# Mutating an antibody Fv against a DUF4325 domain-containing protein

The target was the DUF4325 domain-containing protein of Methanosphaera sp. rholeuAM74.

Target sequence: MTIELKIVNYLDEYLISDKMAIALFNQIKNISDEKIIFDFTDVKHITPDFATQYVFIRENMAKNIEEINLTEEQKAIFMIAKIEL

Starting Fv, with heavy (HC) and light (LC) chains each numbered sequentially: VH: EVQLQESGPSLVKPSQTLSLTCSVTGDSISVSLLSWIRKFPGNKLEYMGYIIKTGITDYHPSLKSRISITRDTSKNQHYLQLSSVTTEDTATYYCANGDGEYWGEGTLVTVSA VL: DIVLTQSPATLSVTPGDSVSLSCRASQSVSSSLHWYQQKSHESPRLLIKYASTLVSGIPSRFSGSGSGTDFTLSINSVETEDFGMYFCQQLYSSLFTFGGGTKLEIK

The two are predicted to dock like this:
Amino acid sequence: MTIELKIVNYLDEYLISDKMAIALFNQIKNISDEKIIFDFTDVKHITPDFATQYVFIRENMAKNIEEINLTEEQKAIFMIAKIEL
Amino acid sequence: EVQLQESGPSLVKPSQTLSLTCSVTGDSISVSLLSWIRKFPGNKLEYMGYIIKTGITDYHPSLKSRISITRDTSKNQHYLQLSSVTTEDTATYYCANGDGEYWGEGTLVTVSA
Amino acid sequence: DIVLTQSPATLSVTPGDSVSLSCRASQSVSSSLHWYQQKSHESPRLLIKYASTLVSGIPSRFSGSGSGTDFTLSINSVETEDFGMYFCQQLYSSLFTFGGGTKLEIK
């Protein structure tokens, strides 16, 4: 099963610290769905610190995590974080 | 339009706890990230820390052992507590939103015996 | 920590002059840099966000440029209301540090 979660409802419009990425994944760790879609609508700012921690956790999980509604700048931040991991 | 206003004592004695309130009013009062910033004598600005909507905080490393930022969503208020103050904590204290579009008027706090 | 170095520390000009203020970052902050004006006894006022985006309501004589480590705030034809302090702030790392400021004063 798939669940879609809007990021700003679980965190904030400003995704700043690695601590926030850790908290996000702790909130969803008990969700039984096999696929989780994070919806980035209304996110205004993402820092490299958040993105690096987010990608690190995502790549070490068994769950299928997808992101939707990223801006081109946000896609680039996550792509850099993935490459440098 | 969002309005921010700091309040609290203007004079605090050394070793006491500095306690300030940021009151948020206006049309869109769901302030996402709320920051505390202080300006020292000599015009130096220091980013002290923030709290997000869900209560996650992060603090300047030099303040981490003595700072607390909290919020009361029912009152649209955010709080700063800084313990064990010294005269070097004398500054004008501001609250601001995440992008810095809205700042409070600032409140001067003097730490003096 | 990302250190922002602003220069000059003080810039003395006559109204009508055009000026440029520098902010240099110790490492790349991409375009995550804001510019503020602060006049005596006032709170900071956001002028430019993300290096070059003029904030609504700010006069068009203000503009920003740069990316990476070198950033410039330009004021075309300074007006008497423009004198005061100018600060840059980076939003690239979680500490959101500020530069030391440039004082724009009347010659």

Every structure and outcome described here was predicted by a model, not measured in an experiment.

## The first and second heavy-chain loops

The first mutant carried HC S32P, replacing a serine that lay against target Tyr14 (residues without HC or LC belong to the target). In essence, the mutation pushed predicted binding downward. The proline touched Glu13 and Tyr14, and HC Asp99 gained a backbone hydrogen bond to Tyr14, so the contacts did not explain the decline. Proline may have constrained the loop unfavorably. The starting design remained the reference, the best design so far and the parent of the next mutant.

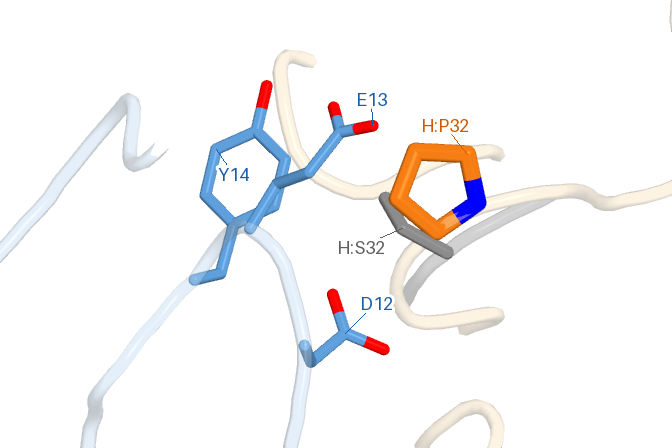
HC S32P near target Asp12, Glu13 and Tyr14, with the old side chain gray, the new one orange and target residues blue. Dashes in these pictures mark polar contacts in a single prediction; the text follows the consensus of the predictions, so the two can differ.

HC I52T + HC T57S changed an isoleucine that touched Leu11, Asp12 and Met20, and a threonine whose backbone hydrogen-bonded to Lys19. The pair merited a look because it improved predicted binding. HC Thr52 still met Asp12 and Met20, HC Ser57 kept the backbone bond, and HC Thr54 gained hydrogen bonds to the backbone of Tyr10 and Leu11. A smaller residue at HC position 52 may have let the loop settle closer, although neither mutation was tested alone. This mutant became the reference.

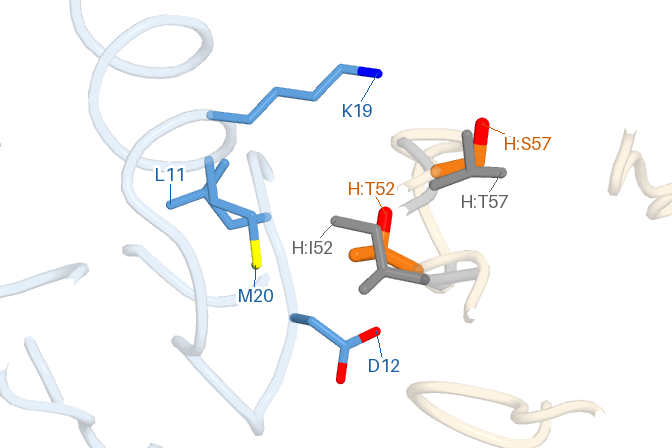
HC I52T + HC T57S with target Leu11, Asp12, Lys19 and Met20.

HC T52K + LC Y92W + LC S94L altered the threonine beside Asp12 and Met20, a tyrosine resting on Pro48, and a serine that touched Ser17 and bonded through its backbone to Asp49. Carrying these mutations, the binder was predicted to be severely impaired relative to the reference. The complex could not be modelled reliably, leaving no contacts to interpret. Lysine may have been too long for its site, but the light-chain mutations could also have contributed.

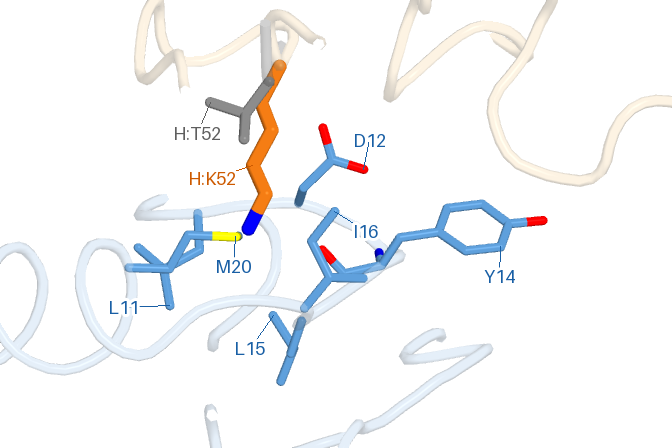
HC T52K, laid onto the earlier design's pose, near target Leu11, Asp12, Tyr14, Ile16 and Met20.

HC T52R + LC F96Y replaced the same threonine and a phenylalanine that contacted Ile16. As for this pair, the binder ended up with far worse computed binding. Again no trustworthy arrangement on the target emerged. Both mutants had put a long, positive side chain at HC position 52, suggesting, without proving, that crowding there outweighed any attraction to Asp12.

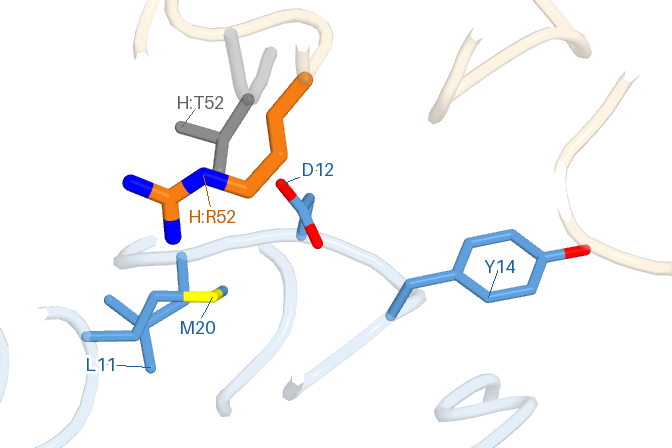
HC T52R with target Leu11, Asp12, Tyr14 and Met20.

## Around target His45 and the Asp12 to Tyr14 loop

In HC I29S + LC S32D + LC L91V, the original isoleucine had no lasting target contact, the serine grazed His45, and the leucine's backbone hydrogen-bonded to His45. Taken together, the mutations pushed predicted binding upward. HC Ser29 made no regular contact either, LC Val91 kept the backbone bond, and LC Asp32 packed against His45, despite lying near the similarly charged Glu73. LC Tyr50 lost its hydrogen bond to His45, while HC Ser32 gained contact with Tyr14. A closer fit around the histidine was a plausible cause, though the credit could not be divided. All three mutations entered the reference.

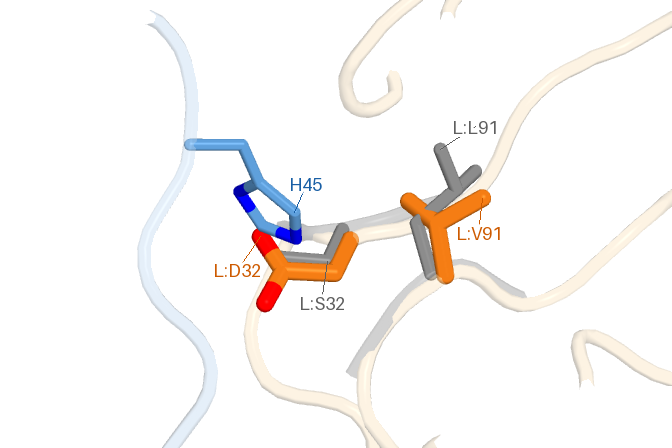
LC L91V + LC S32D beside target His45.

HC K53S + LC V91D replaced a lysine that touched Val8 and Asp12, with a backbone bond to the latter, and the valine bonded to His45. The pair was instructive because it greatly impaired modelled binding. Both positions kept their backbone bonds, HC Ser53 added a hydrogen bond to Asp12, and LC Asp91 lay against His45, but HC Asp58 lost contact with Lys19. Removing a positive charge and adding a negative one probably suited this acidic surface poorly, whatever hydrogen bonds were gained.

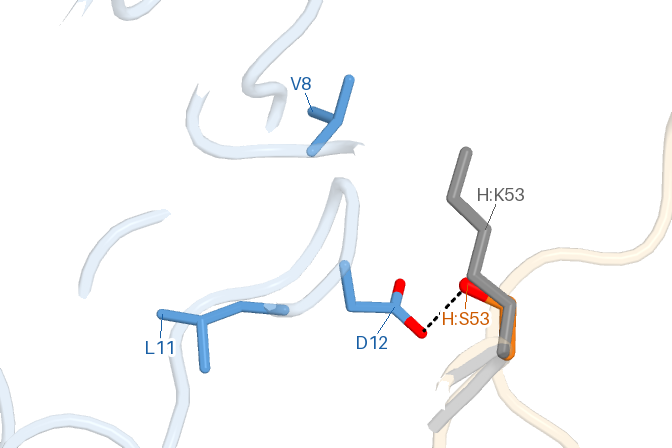
HC K53S with target Val8, Leu11 and Asp12.

HC L33H exchanged a leucine that nestled against Tyr14 and Ile16 and bonded through its backbone to Asp12. With histidine there, the binder was expected to bind far more weakly than the reference. The same contacts persisted and so offered no explanation. A flat, polar ring may have matched these largely hydrophobic partners less well than leucine did.

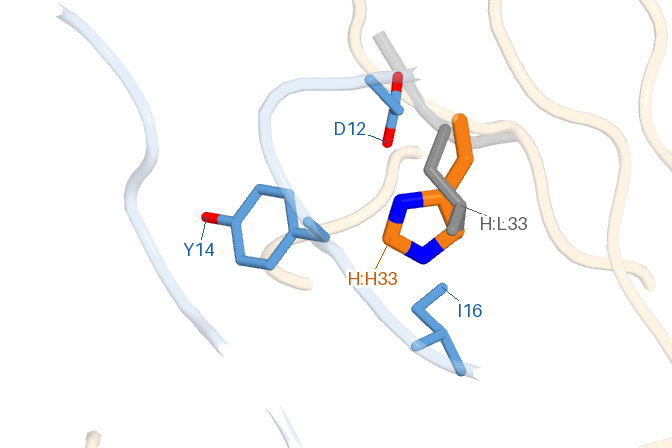
HC L33H with target Asp12, Tyr14 and Ile16.

HC S32F + HC S57W + HC D99Q changed a serine touching Glu13 and Tyr14, the serine bonded to Lys19, and an aspartate that both packed against and hydrogen-bonded to Tyr14. As for this combination, predicted binding ended up much worse. HC Phe32 touched only Glu13, HC Trp57 kept the backbone bond, and HC Gln99 met Tyr14 without the hydrogen bond. A looser hold on Tyr14 may have outweighed gains elsewhere, including a bond from HC Lys53 to the Val8 backbone.

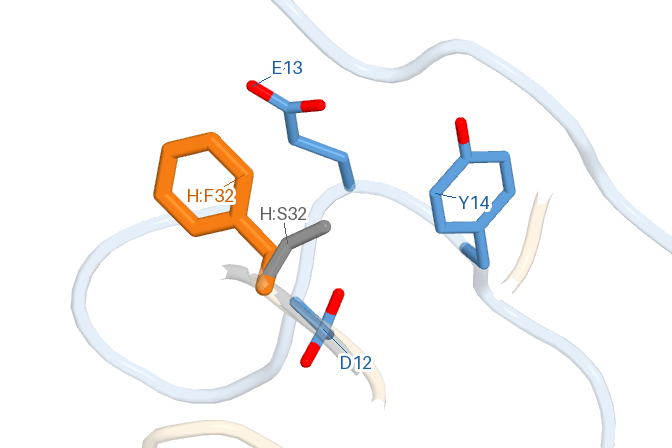
HC S32F with target Asp12, Glu13 and Tyr14.

## The light-chain loops and their heavy-chain neighbors

LC F96R replaced the phenylalanine lying against Ile16. Put simply, it moved computed binding upward. The arginine only brushed Ile16, but hydrogen bonds appeared from HC Ser32 to Glu13 and from LC Asp32 to His45. The benefit therefore seemed indirect, perhaps arising from a small shift in seating or a better charge balance with the acidic target. The mutation was carried into the reference.

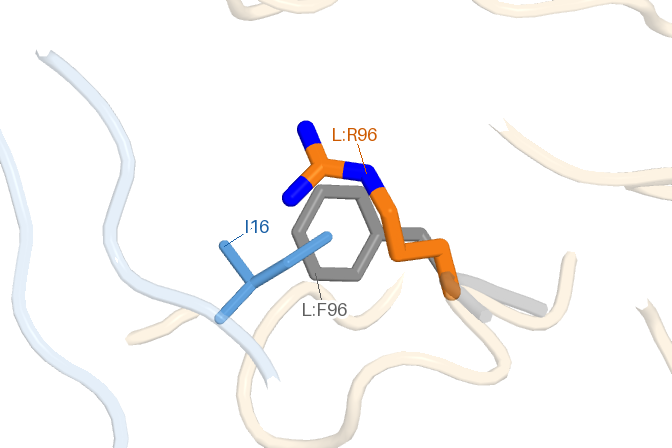
LC F96R beside target Ile16.

HC I56T + HC D58E + LC S94R altered an isoleucine on Ala23, an aspartate against Lys19, and a serine touching Ile16 and Ser17. This mutant deserved attention because it sharply reduced predicted binding. HC Thr56 met Lys19 instead of Ala23, and HC Glu58 hydrogen-bonded to Ser17 but approached the negative Asp18. LC Arg94 formed a salt bridge with Asp49, while HC Lys53 lost its bridge to Glu13. Charge repulsion and lost hydrophobic contact were both plausible costs.

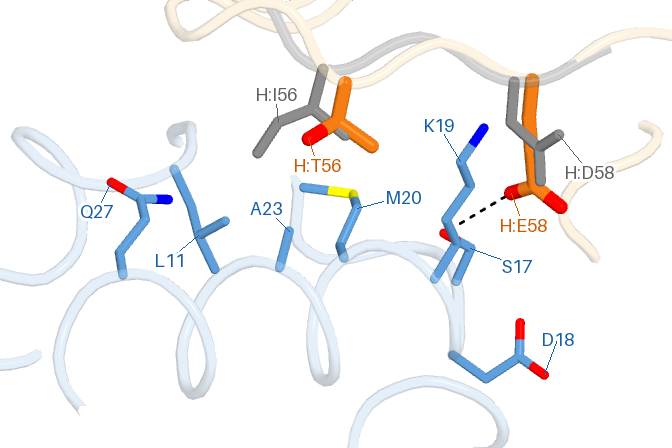
HC I56T + HC D58E with target residues including Ser17, Asp18, Lys19 and Ala23.

LC D32N neutralized the aspartate that packed against and hydrogen-bonded to His45. Carrying the amide, the binder was impaired in modelled binding relative to the reference. LC Asn32 kept the hydrogen bond but not the packing, and LC Val91 lost its backbone bond to His45. Because the two side chains are similar in size, the result suggested that the histidine preferred a negatively charged partner at this position.

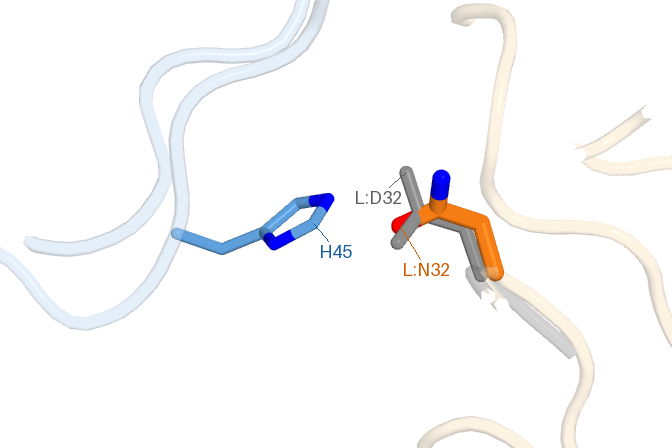
LC D32N beside target His45.

HC G98I + LC S94Q enlarged a glycine that scarcely reached Tyr14 and the serine beside Ile16 and Ser17. With this pair, the binder ended up binding worse in the prediction. HC Ile98 contacted Tyr14 and Ile16, and LC Gln94 added hydrogen bonds involving Asp18 and Asp49. However, HC Ser32 lost its bond to Glu13, and HC Leu33 its backbone bond to Asp12. The added bulk may have nudged the first heavy-chain loop out of place.

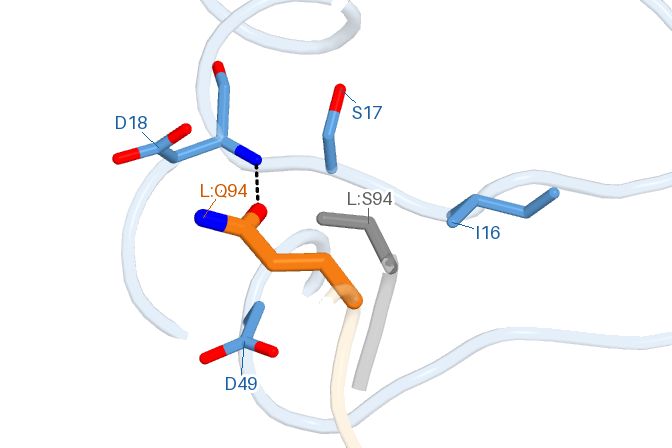
LC S94Q with target Ile16, Ser17, Asp18 and Asp49.

## Contacts with target Pro48, Asp12 and Tyr14

HC K53N + LC Y92P replaced the lysine that lay on Asp12 and formed a salt bridge with Glu13, together with the tyrosine on Pro48. Basically, the pair drove predicted binding steeply downward. HC Asn53 retained only the backbone bond to Asp12. LC Pro92 still touched Pro48, but His45 lost its packing with LC Asp32 and its bond to LC Val91. Either the missing charge or a distorted light-chain loop could have been responsible.

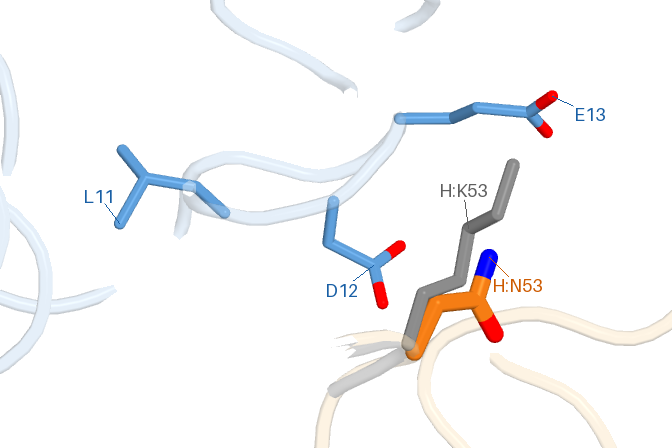
HC K53N with target Leu11, Asp12 and Glu13.

HC D99E + LC Y92P changed the aspartate against Tyr14 and, again, the tyrosine on Pro48. The mutant was worth examining because it greatly weakened computed binding. Both new residues kept those partners, yet the HC Ser32 bond to Glu13 disappeared, as did the packing of HC Lys53 on Asp12 and of LC Asp32 on His45. The repeated disturbance at His45 cast suspicion on proline, although it was never tested alone.

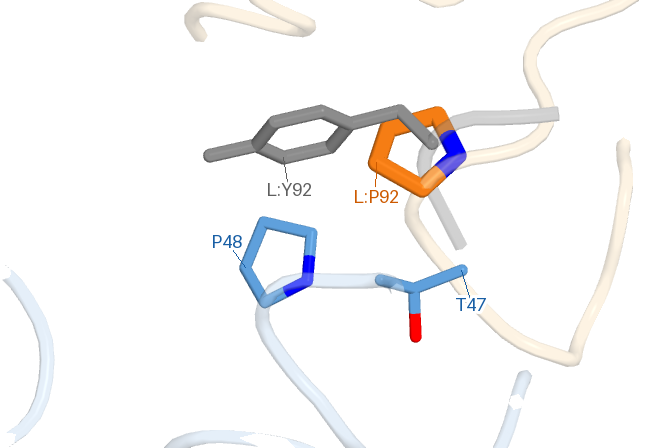
LC Y92P with target Thr47 and Pro48.

HC L33Q + HC I56Q replaced the leucine against Tyr14 and Ile16 and the isoleucine on Ala23. Bearing both glutamines, the binder was predicted to bind less well than the reference. HC Gln33 hydrogen-bonded to Asp12 and the Tyr14 backbone but left Ile16, while HC Gln56 stayed on Ala23. HC Lys53 also lost its salt bridge. As with histidine, a polar residue seemed a poor substitute for HC Leu33, though the second mutation may have shared the cost.

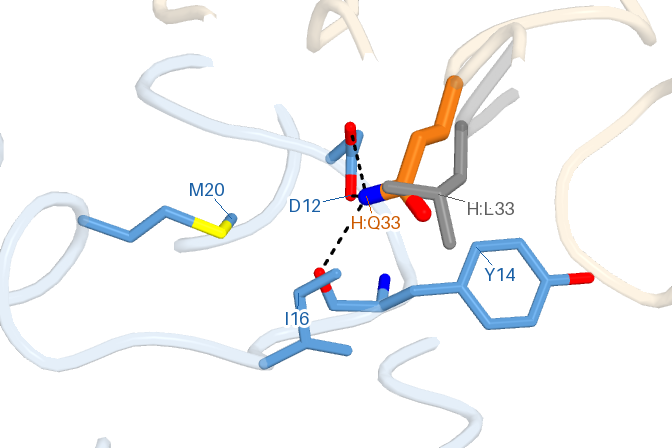
HC L33Q with target Asp12, Tyr14, Ile16 and Met20.

## The whole interface

The best design combined HC I29S + HC I52T + HC T57S + LC S32D + LC L91V + LC F96R. It was predicted to bind far better than the starting Fv, and its interface was modelled with confidence.

Final sequence: VH: EVQLQESGPSLVKPSQTLSLTCSVTGDSSSVSLLSWIRKFPGNKLEYMGYITKTGISDYHPSLKSRISITRDTSKNQHYLQLSSVTTEDTATYYCANGDGEYWGEGTLVTVSA VL: DIVLTQSPATLSVTPGDSVSLSCRASQSVSSDLHWYQQKSHESPRLLIKYASTLVSGIPSRFSGSGSGTDFTLSINSVETEDFGMYFCQQVYSSLRTFGGGTKLEIK

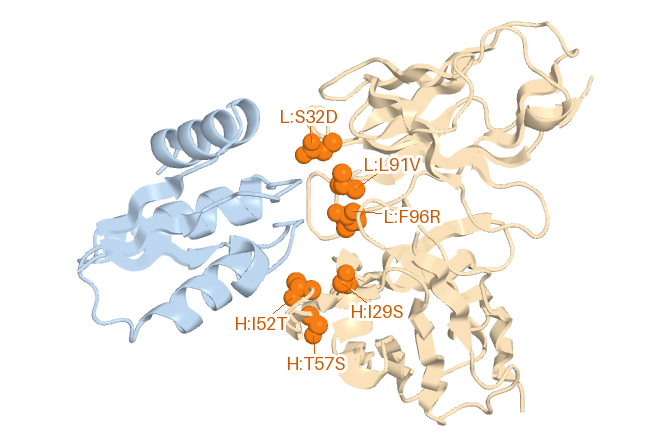
The final complex, with the target pale blue, the binder pale orange and side chains that differ from the start as orange spheres.

The predictions favored a heavy chain fitted closely to the target from Tyr10 to Ala23. Hydrophobic contact came from HC Leu33 on Tyr14 and Ile16, HC Tyr50 on Ile16 and Met20, and HC Ile56 on Ala23. Small polar residues suited HC positions 32, 52 and 54, positive HC Lys53 paired with Glu13, and HC Asp99 and HC Glu101 engaged Tyr14. In the light chain, the predictions favored aspartate at position 32 beside His45 and arginine over phenylalanine at position 96, with the LC Val91 backbone bonded to His45, LC Tyr92 on Pro48 and compact LC Ser94 against Ile16 and Ser17.

Single mutations argued against proline at HC position 32, histidine at HC position 33 and asparagine at LC position 32. Combined mutations argued, less directly, against long positive residues at HC position 52, removal of HC Lys53, proline at LC position 92 and extra bulk at LC position 94. Overall, the predictions favored preserving fit, charge pairing and backbone hydrogen bonds over adding contacts at their expense.